The target is the tail completion protein gp17 from Dialister invisus, or possibly one domain of it. The site is a mostly helical surface with adjoining loops, combining aromatic and charged side chains, and the binder is a 116-residue nanobody.

Target sequence: MALKIPFNAVQKALYELLSKGQTVPVTEHIPTGQEEFPYIWIGASNDVPENDNKTNDIHLLTQEIDLWSDQGGTLEINNIMNDVIFLVTHYKLRMPGYHVINTEVVSVASNGELYQDGFTAYHGKIILHFEIQQEVK

Starting nanobody: EVQLVESGGGQVETGGSLRLSCQASGSIEDIDLMAWFRQRPGKEREFVATINIDDDTTTYGSSVKGRFTISRDNAKSTVYLQMNSLKPEDTAVYYCYALKDLEFSWGQGTQVTVSS

The predicted pose of the binder on its target:
């Protein structure tokens, strides 16, 4: 059985869920700095194969989601993060070629940034762990 | 698009109960999940409860677990939130949410006020 990298399946499933399950725009591309706030970026993925090796069909995947806002102090960024967390933890994601065993929110953080012109933005970061099984046949 | 209409909000004393209703357009059997959220003035929107329509799996926010119960009635296309042992901090606008075919809908909200 050939090992298949799960990154495209995960990114597509998240993009569809987040783009259609809430109002804030979602991008899969590295931000260029010209995006209008608020927005969500489906960021880096990392896949860690199972250590035990009886089967190599289990993937432990770490997925980063980054969020930006510029309104309402922390209220807007926190609302957006809570909406994302609600969706990823309660909707049963479908990933063709894979079975999702578990989804876990590993960390949630936000930070404010003050720019030279007095502009303030807020950056949120959510780290997810997926445990997924590659389907055979 | 699913249309959602909330009802059942109002004023109640501390320790009292209310039942909120959210009626969906069409059959709820086609909906992936339905949920209740609430928002206090100046506060972030807070998750309250959700029900997965496929298997009746329910989940509750930590602040309401043990006091609130989400349920459904397919014949009426309605989801309920039974709120018991109400506290002043439960005062909020309560919103119904539905996700169907990866399209979301929100209701207009219903006010719940818990007096001391």
């Amino acid at each position: 059985m050939a090992l298949k990298i799960p990154f495209n399946a995960v990114q597509k499933a998240l993009y569809e869920l987040l783009s259609k399950g809430q109002t804030v725009p979602v991008t899969e591309h590295i931000p260029t700095g010209q995006e209008e706030f608020p927005y969500i970026w489906i960021g880096a993925s990392n896949d860690v194969p199972e250590n035990d090796n009886k089967t190599n069909d289990i993937h432990l995947l770490t997925q980063e989601i980054d969020l930006w806002s510029d309104q309402g102090g922390t209220l807007e960024i926190n609302n957006i993060m809570n909406d994302v967390i609600f969706l990823v933890t309660h909707y049963k994601l479908r990933m063709p070629g894979y079975h999702v065993i578990n989804t876990e929110v590993v960390s949630v953080a936000s930070n404010g940034e003050l720019y030279q012109d007095g502009f303030t933005a807020y950056h949120g970061k959510i780290i997810l762990h997926f445990e997924i099984q590659q389907e055979v046949k | 698009e699913v249309q959602l209409v909330e009802s059942g909000g109002g004023q109640v004393e501390t320790g009292g109960s209310l039942r909120l209703s959210c009626q969906a357009s069409g059959s709820i059997e086609d909906i992936d999940l339905m949920a209740w959220f609430r928002q206090r003035p100046g506060k972030e929107r807070e998750f309250v409860a959700t029900i997965n329509i496929d298997d009746d799996t329910t989940t509750y926010g930590s602040s309401v677990k043990g006091r609130f119960t989400i349920s459904r009635d397919n014949a009426k296309s309605t989801v309920y939130l039974q709120m018991n042992s109400l506290k002043p901090e439960d005062t909020a606008v309560y919103y119904c949410y539905a996700l169907k075919d990866l399209e979301f809908s929100w209701g207009q909200g219903t006010q719940v006020t818990v007096s001391s």

Numbering is sequential along each chain and follows no antibody scheme. All structures and outcomes here are computed predictions, plausible but untested by experiment. Mutations are always in the binder, and each variant is compared with the baseline, the best design up to that point, which is initially the starting nanobody.

## Variant 1

Tyr97→Phe sharply decreases predicted affinity. In CDR3, Tyr97 packs against target Phe86 and hydrogen-bonds to the backbone of target Gly21. Phenylalanine lacks the hydroxyl for that bond, and the variant finds no reliable pose, suggesting that the starting design depends on this anchor. Tyr97 is retained.

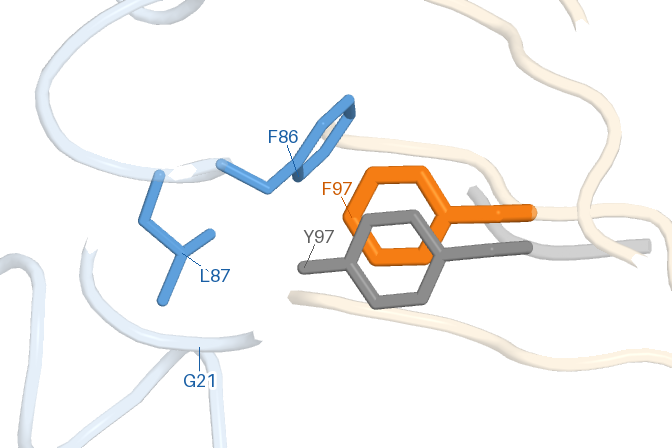
Tyr97→Phe near target Gly21, Phe86 and Leu87, with the old side chain in gray, the new one in orange and target residues in blue. The close-ups each come from a single predicted structure, whose polar contacts are dashed; the text counts only contacts that most of the models share.

## Variant 2

With Thr57→Ser, Leu102→Ala and Phe104→Arg, the design is superior by the score and becomes the baseline. Position 57 in CDR2 has no stable contact either way. In CDR3, Ala102 keeps leucine's packing on target Glu16, Leu17 and Lys20, gives up Tyr91, and adds a main-chain hydrogen bond with Gly21. Arg104 still lies against target Gly21 and Gln22, leaves Thr23, and bonds backbone to backbone with Lys20.

Elsewhere, binder Asp32 gains a salt bridge with target Arg94 and binder Leu99 reaches target Leu87, while binder Arg45 loses its bridge with target Asp83. Closer backbone pairing may explain the gain, but no mutation can be credited individually.

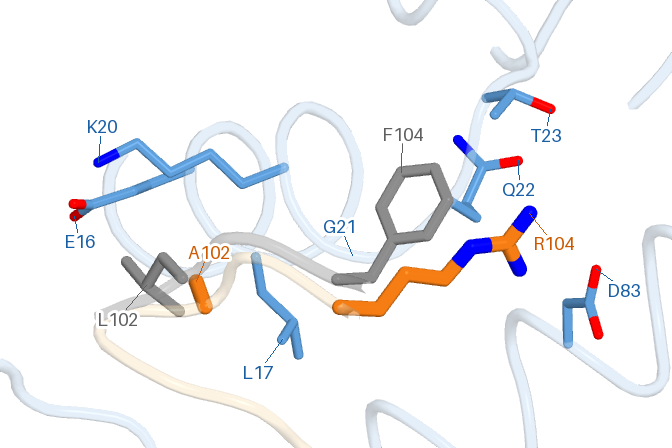
Leu102→Ala and Phe104→Arg beside target Glu16, Leu17, Lys20 to Thr23, and Asp83.

## Variant 3

Predicted affinity increases with Thr50→Leu and Ser57→Thr, and both are carried forward. Position 57 regains its original residue and still sits clear of the target. Leu50 in CDR2 meets target Phe86 and His90, as threonine did. A larger, wholly nonpolar side chain plausibly covers these rings better, although the two mutations are not separated.

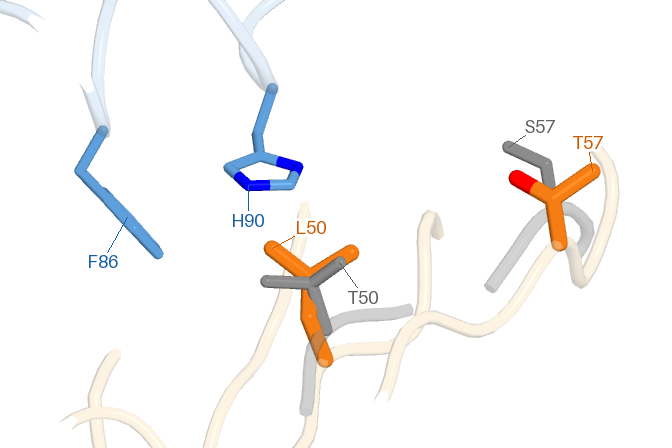
Thr50→Leu and Ser57→Thr, shown with target Phe86 and His90.

## Variant 4

Leu99→Thr is far inferior by the score and is discarded. Leu99 in CDR3 rests on target Leu87 and Tyr91, whereas the threonine variant has no dependable placement. The shorter, more polar side chain probably cannot cover this hydrophobic patch.

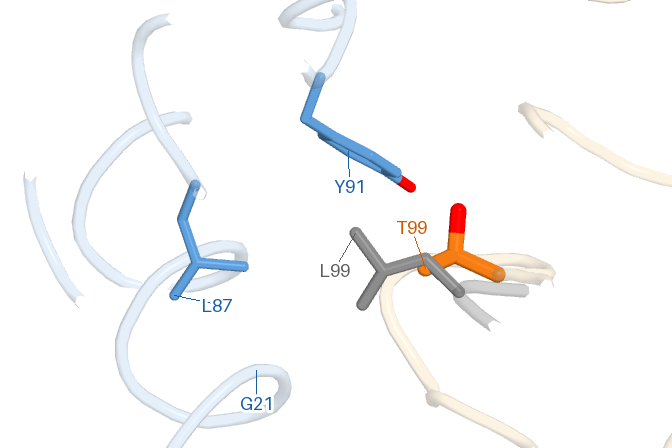
Leu99→Thr near target Gly21, Leu87 and Tyr91.

## Variant 5

Asp101→Asn with Ala102→Val causes a large decrease in predicted affinity, so the baseline stands. Asp101 in CDR3 forms a salt bridge with target Arg94 and a backbone hydrogen bond to target Lys20; neutral asparagine only grazes Lys20 and Tyr91. Val102 keeps the packing and the Gly21 bond, and adds target Glu16, but lacks the backbone bond to Tyr91 that alanine makes in this baseline. The lost charge is a likely cause, though valine's branching may contribute.

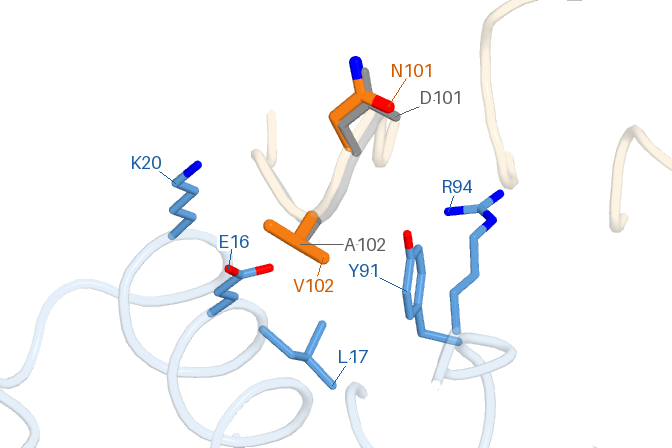
Asp101→Asn and Ala102→Val with target Glu16, Leu17, Lys20, Tyr91 and Arg94.

## Variant 6

The combination of Asp32→Glu, Asn52→Gly and Asp101→Leu is much inferior by the score and is dropped. No convincing complex is modelled. Asp32 in CDR1 lies against target Tyr91 and, like Asp101, pairs with target Arg94, while Asn52 in CDR2 only brushes target His90 and Lys92. Lengthening one acid and removing the other may disrupt the pairing around Arg94.

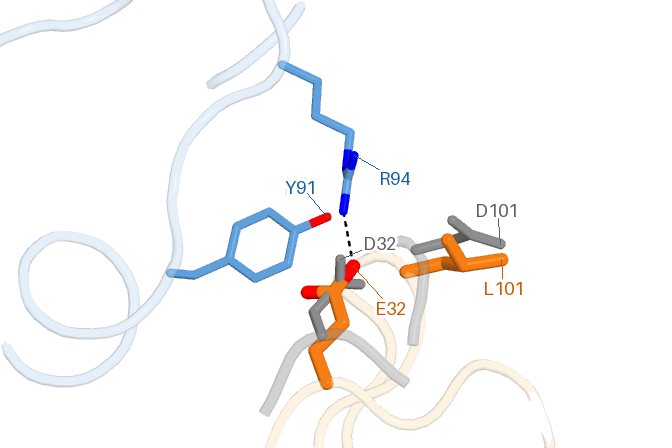
Asp32→Glu and Asp101→Leu near target Tyr91 and Arg94.

## Variant 7

Asn52→Ser leaves predicted affinity essentially unchanged, and the baseline keeps asparagine. Its light contact with target His90 and Lys92 becomes a light contact with Lys92 alone. The position appears peripheral enough to accept either small polar residue.

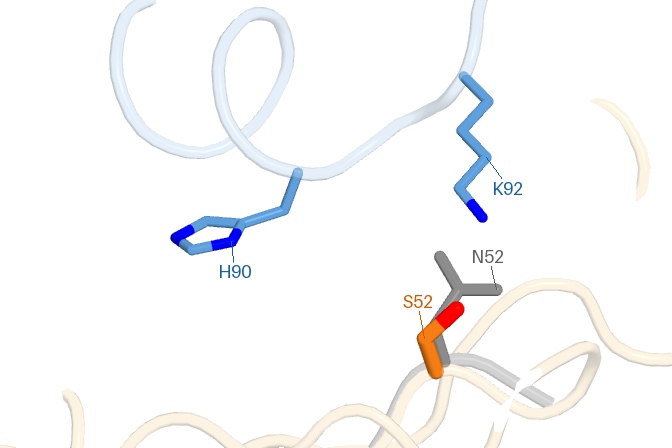
Asn52→Ser beside target His90 and Lys92.

## Variant 8

Under Glu29→Ala, Asp101→Asn and Ala102→Leu, predicted affinity decreases steeply, and none is kept. Position 29 in CDR1 makes no lasting contact in either form. Leu102 packs well but lacks the backbone bond to target Tyr91. Asn101 again forfeits the bridge to target Arg94 and the bond to Lys20, and this time binder Asp32 loses Arg94 too. The shared asparagine is a suspect here and in variant 5, but both also enlarge residue 102.

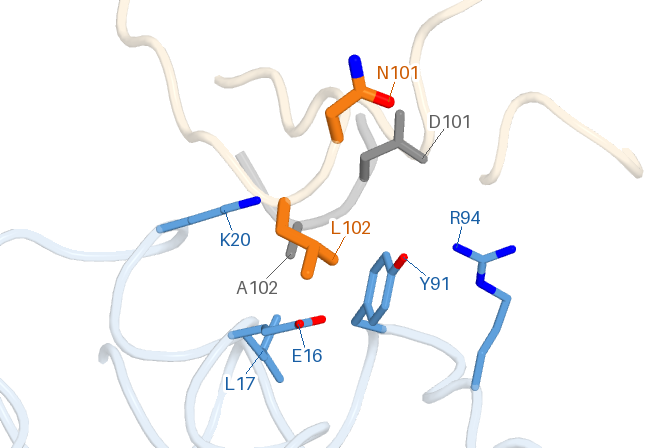
Asp101→Asn and Ala102→Leu with target Glu16, Leu17, Lys20, Tyr91 and Arg94.

## Variant 9

Leu99→Trp plus Ala102→Ile proves far inferior by the score, leaving the baseline in place. Both original residues contact target Tyr91, and the variant has no reliable pose. Two bulkier side chains may crowd CDR3 off this surface, hydrophobic though they are.

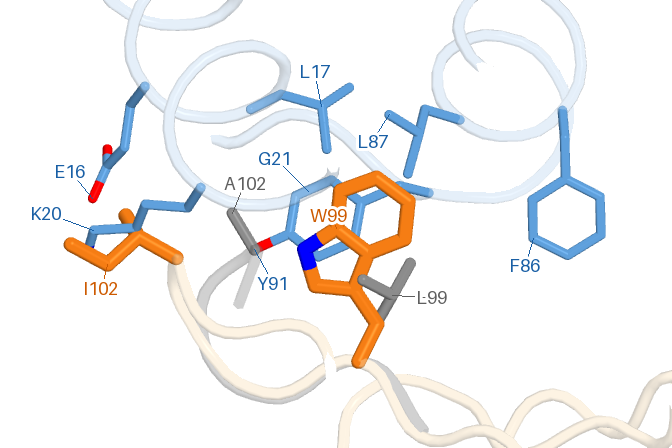
Leu99→Trp and Ala102→Ile, overlaid on the baseline pose, near target Leu17, Lys20, Phe86, Leu87 and Tyr91.

## Variant 10

Leu99→Ser, Glu103→Gln and Arg104→Gln together greatly decrease predicted affinity and are set aside. The model cannot place this binder with confidence. Glu103 has only marginal contact with target Lys20, but in this baseline Arg104 bridges to target Asp83 and hydrogen-bonds to the Gly21 backbone. Glutamine removes that charge, and serine removes the nonpolar bulk over target Leu87 and Tyr91, which variant 4 suggests could be enough alone.

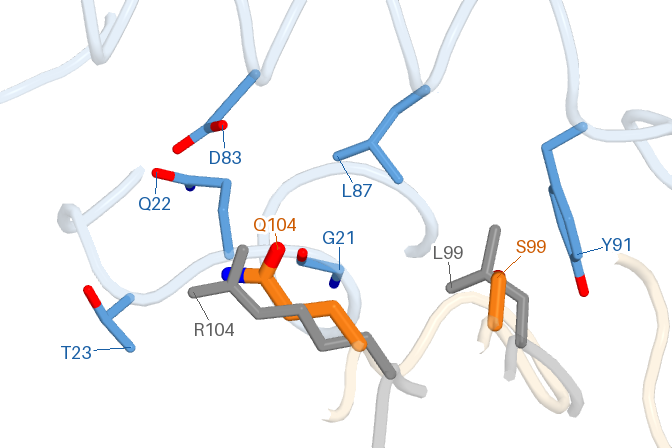
Leu99→Ser and Arg104→Gln with target Gly21 to Thr23, Asp83, Leu87 and Tyr91.

## Variant 11

A design carrying Asp32→Ser, Asp54→Lys and Thr59→Tyr is markedly inferior by the score and is not adopted. Its pose is uncertain. Serine cannot supply the salt bridge to target Arg94, and lysine puts a like charge where CDR2's Asp54 pairs with target Lys92. Tyrosine adds bulk where Thr59 meets target His90. Any of these could be responsible.

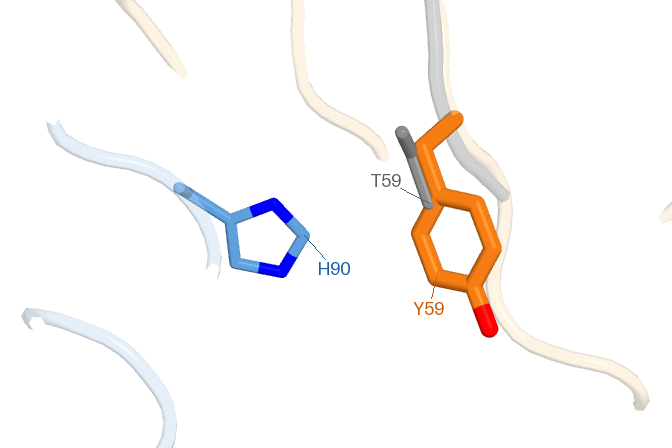
Thr59→Tyr, overlaid on the baseline pose, beside target His90.

## Variant 12

Predicted affinity decreases heavily with Asp32→Asn and Leu99→His, so neither is retained. No clear pose emerges. Asparagine keeps aspartate's shape but not its charge toward target Arg94, and histidine brings a polar ring to target Leu87 and Tyr91. Both sides of the contact around Tyr91 may be weakened.

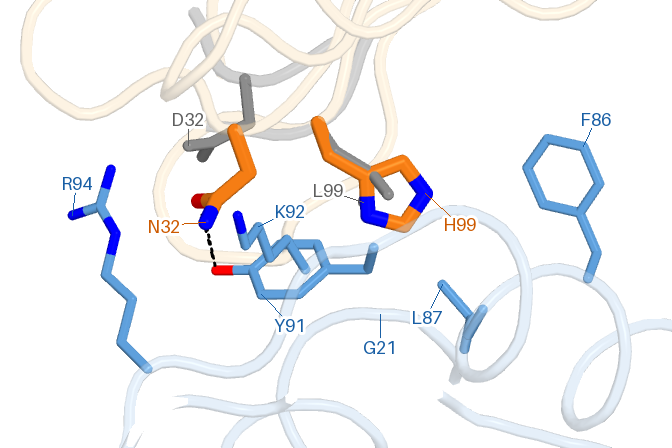
Asp32→Asn and Leu99→His near target Phe86, Leu87, Tyr91, Lys92 and Arg94.

## Variant 13

Leu50→Thr, Glu103→His and Arg104→Glu yield a design far inferior by the score, and the baseline holds. The complex is not confidently modelled. Threonine thins the cover on target Phe86 and His90, but earlier baselines tolerated it, and Glu103 only skims target Lys20. The likelier problem is Glu104, which would repel target Asp83 where arginine attracts it.

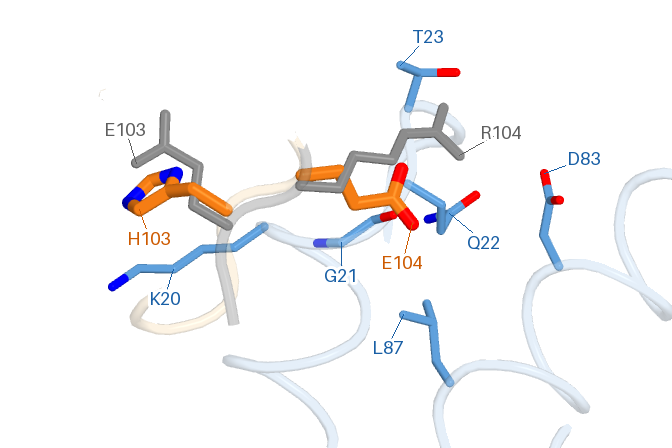
Glu103→His and Arg104→Glu, overlaid on the baseline pose, near target Lys20 to Thr23, Asp83 and Leu87.

## Variant 14

With Asp32→Tyr, Asn52→Ser and Asp55→Ser, predicted affinity again decreases sharply, and the variant is discarded. It lacks a settled pose. Ser52 alone made little difference, which points toward the two lost acids: Asp32 pairs with target Arg94, and Asp55 in CDR2 with target Lys92.

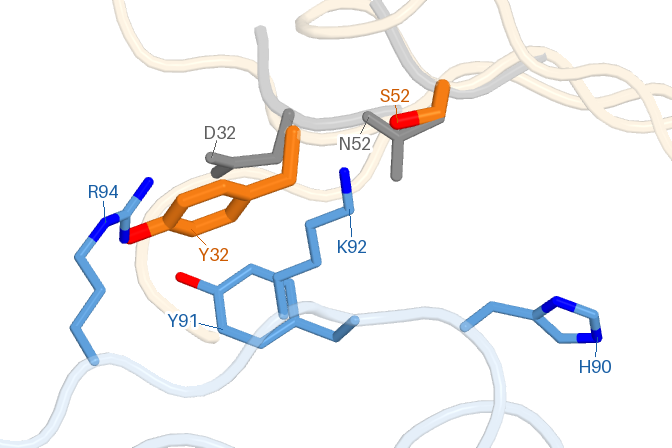
Asp32→Tyr and Asn52→Ser, overlaid on the baseline pose, with target His90, Tyr91, Lys92 and Arg94.

## Variant 15

Asp32→Tyr, Leu33→Phe and Asp54→Asn are, as a set, much inferior by the score and are not kept. No trustworthy pose is found. Salt-bridge partners of target Arg94 and Lys92 are again removed, and phenylalanine may crowd target His90, against which Leu33 in CDR1 rests.

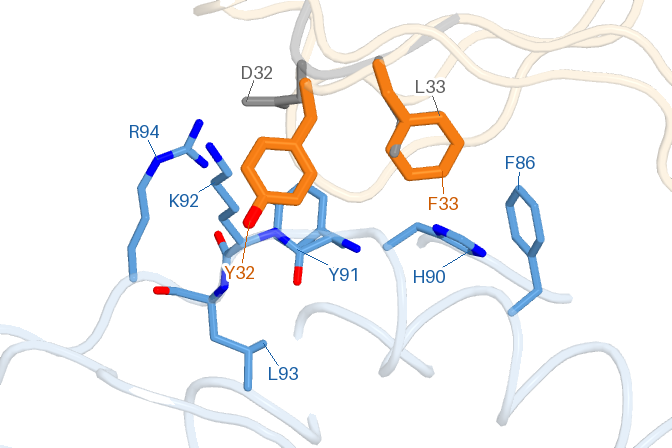
Asp32→Tyr and Leu33→Phe, overlaid on the baseline pose, near target Phe86 and His90 to Arg94.

## Variant 16

Leu50→Pro brings a large decrease in predicted affinity, so leucine stays. Proline touches target His90 but no longer Phe86. Binder Ala35 picks up Phe86, yet binder Asp54, Thr59 and Ala102 lose contacts with target Lys92, His90 and Tyr91, respectively. Proline's short reach and constrained backbone probably shift CDR2 and the wider fit.

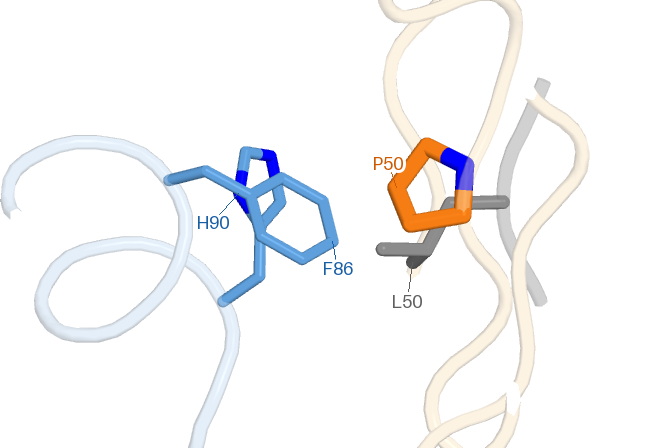
Leu50→Pro beside target Phe86 and His90.

## Variant 17

Tyr97→Phe, made on the current baseline, increases predicted affinity and is carried forward. Here Tyr97 packs on target Phe86 without the Gly21 hydrogen bond it had in variant 1's baseline, so the hydroxyl appears dispensable. Phe97 preserves the packing. Binder Glu103 now settles against target Lys20, and binder Arg104 exchanges its Gly21 bond and Asp83 salt bridge for bonds to the backbone of target Lys20 and Gln22. The same mutation thus has opposite effects, probably according to whether the hydroxyl has a partner.

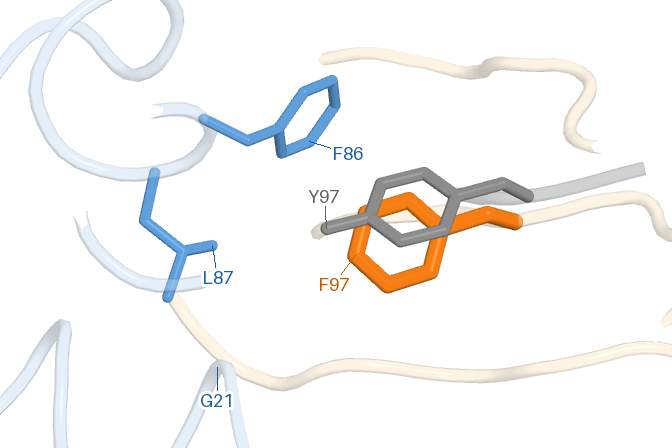
Tyr97→Phe near target Gly21, Phe86 and Leu87.

## Final design

Variant 17 is the best design overall. It carries Thr50→Leu, Tyr97→Phe, Leu102→Ala and Phe104→Arg, has a confidently modelled interface, and is far superior to the start by the score.

Final nanobody: EVQLVESGGGQVETGGSLRLSCQASGSIEDIDLMAWFRQRPGKEREFVALINIDDDTTTYGSSVKGRFTISRDNAKSTVYLQMNSLKPEDTAVYYCFALKDAERSWGQGTQVTVSS

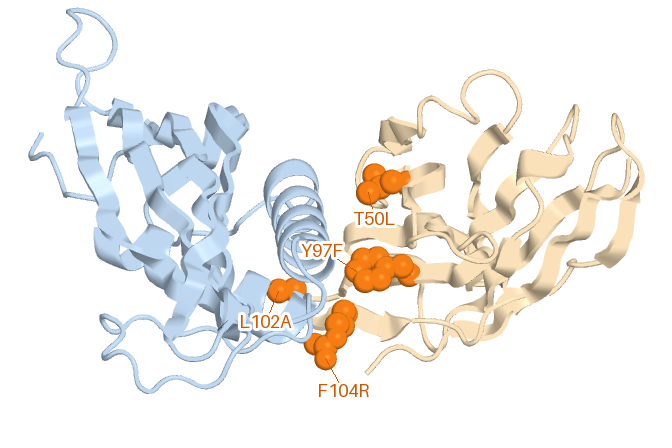
The whole final complex, with the target in pale blue, the binder in pale orange and side chains that differ from the start as orange spheres.

## What the target wants

The predictions favor a nonpolar cover over target Phe86, Leu87, His90 and Tyr91. Binder Phe37, Phe47, Leu50 and Phe97 surround Phe86, Leu33 and Thr59 join Leu50 on His90, and Leu99 spans Leu87 and Tyr91. Every variant replacing Leu99 fares poorly, as does proline at 50. Phenylalanine is preferred at 97 only once tyrosine's hydrogen bond is gone.

Along target Lys20 to Thr23, the predictions favor a CDR3 that hydrogen-bonds to the backbone, with a small alanine at 102 and arginine at 104. Around the edge they favor complementary charges: binder Asp32 for target Arg94, Asp54 and Asp55 for Lys92, and framework Arg45 for Asp83. Asp101 also appears worth keeping, although its final contact is a backbone bond to target Lys20. Neutralizing or reversing these acids, reversing the charge at 104 and adding bulk at 102 all accompany large predicted losses, but only in combined mutations, so their separate costs remain uncertain.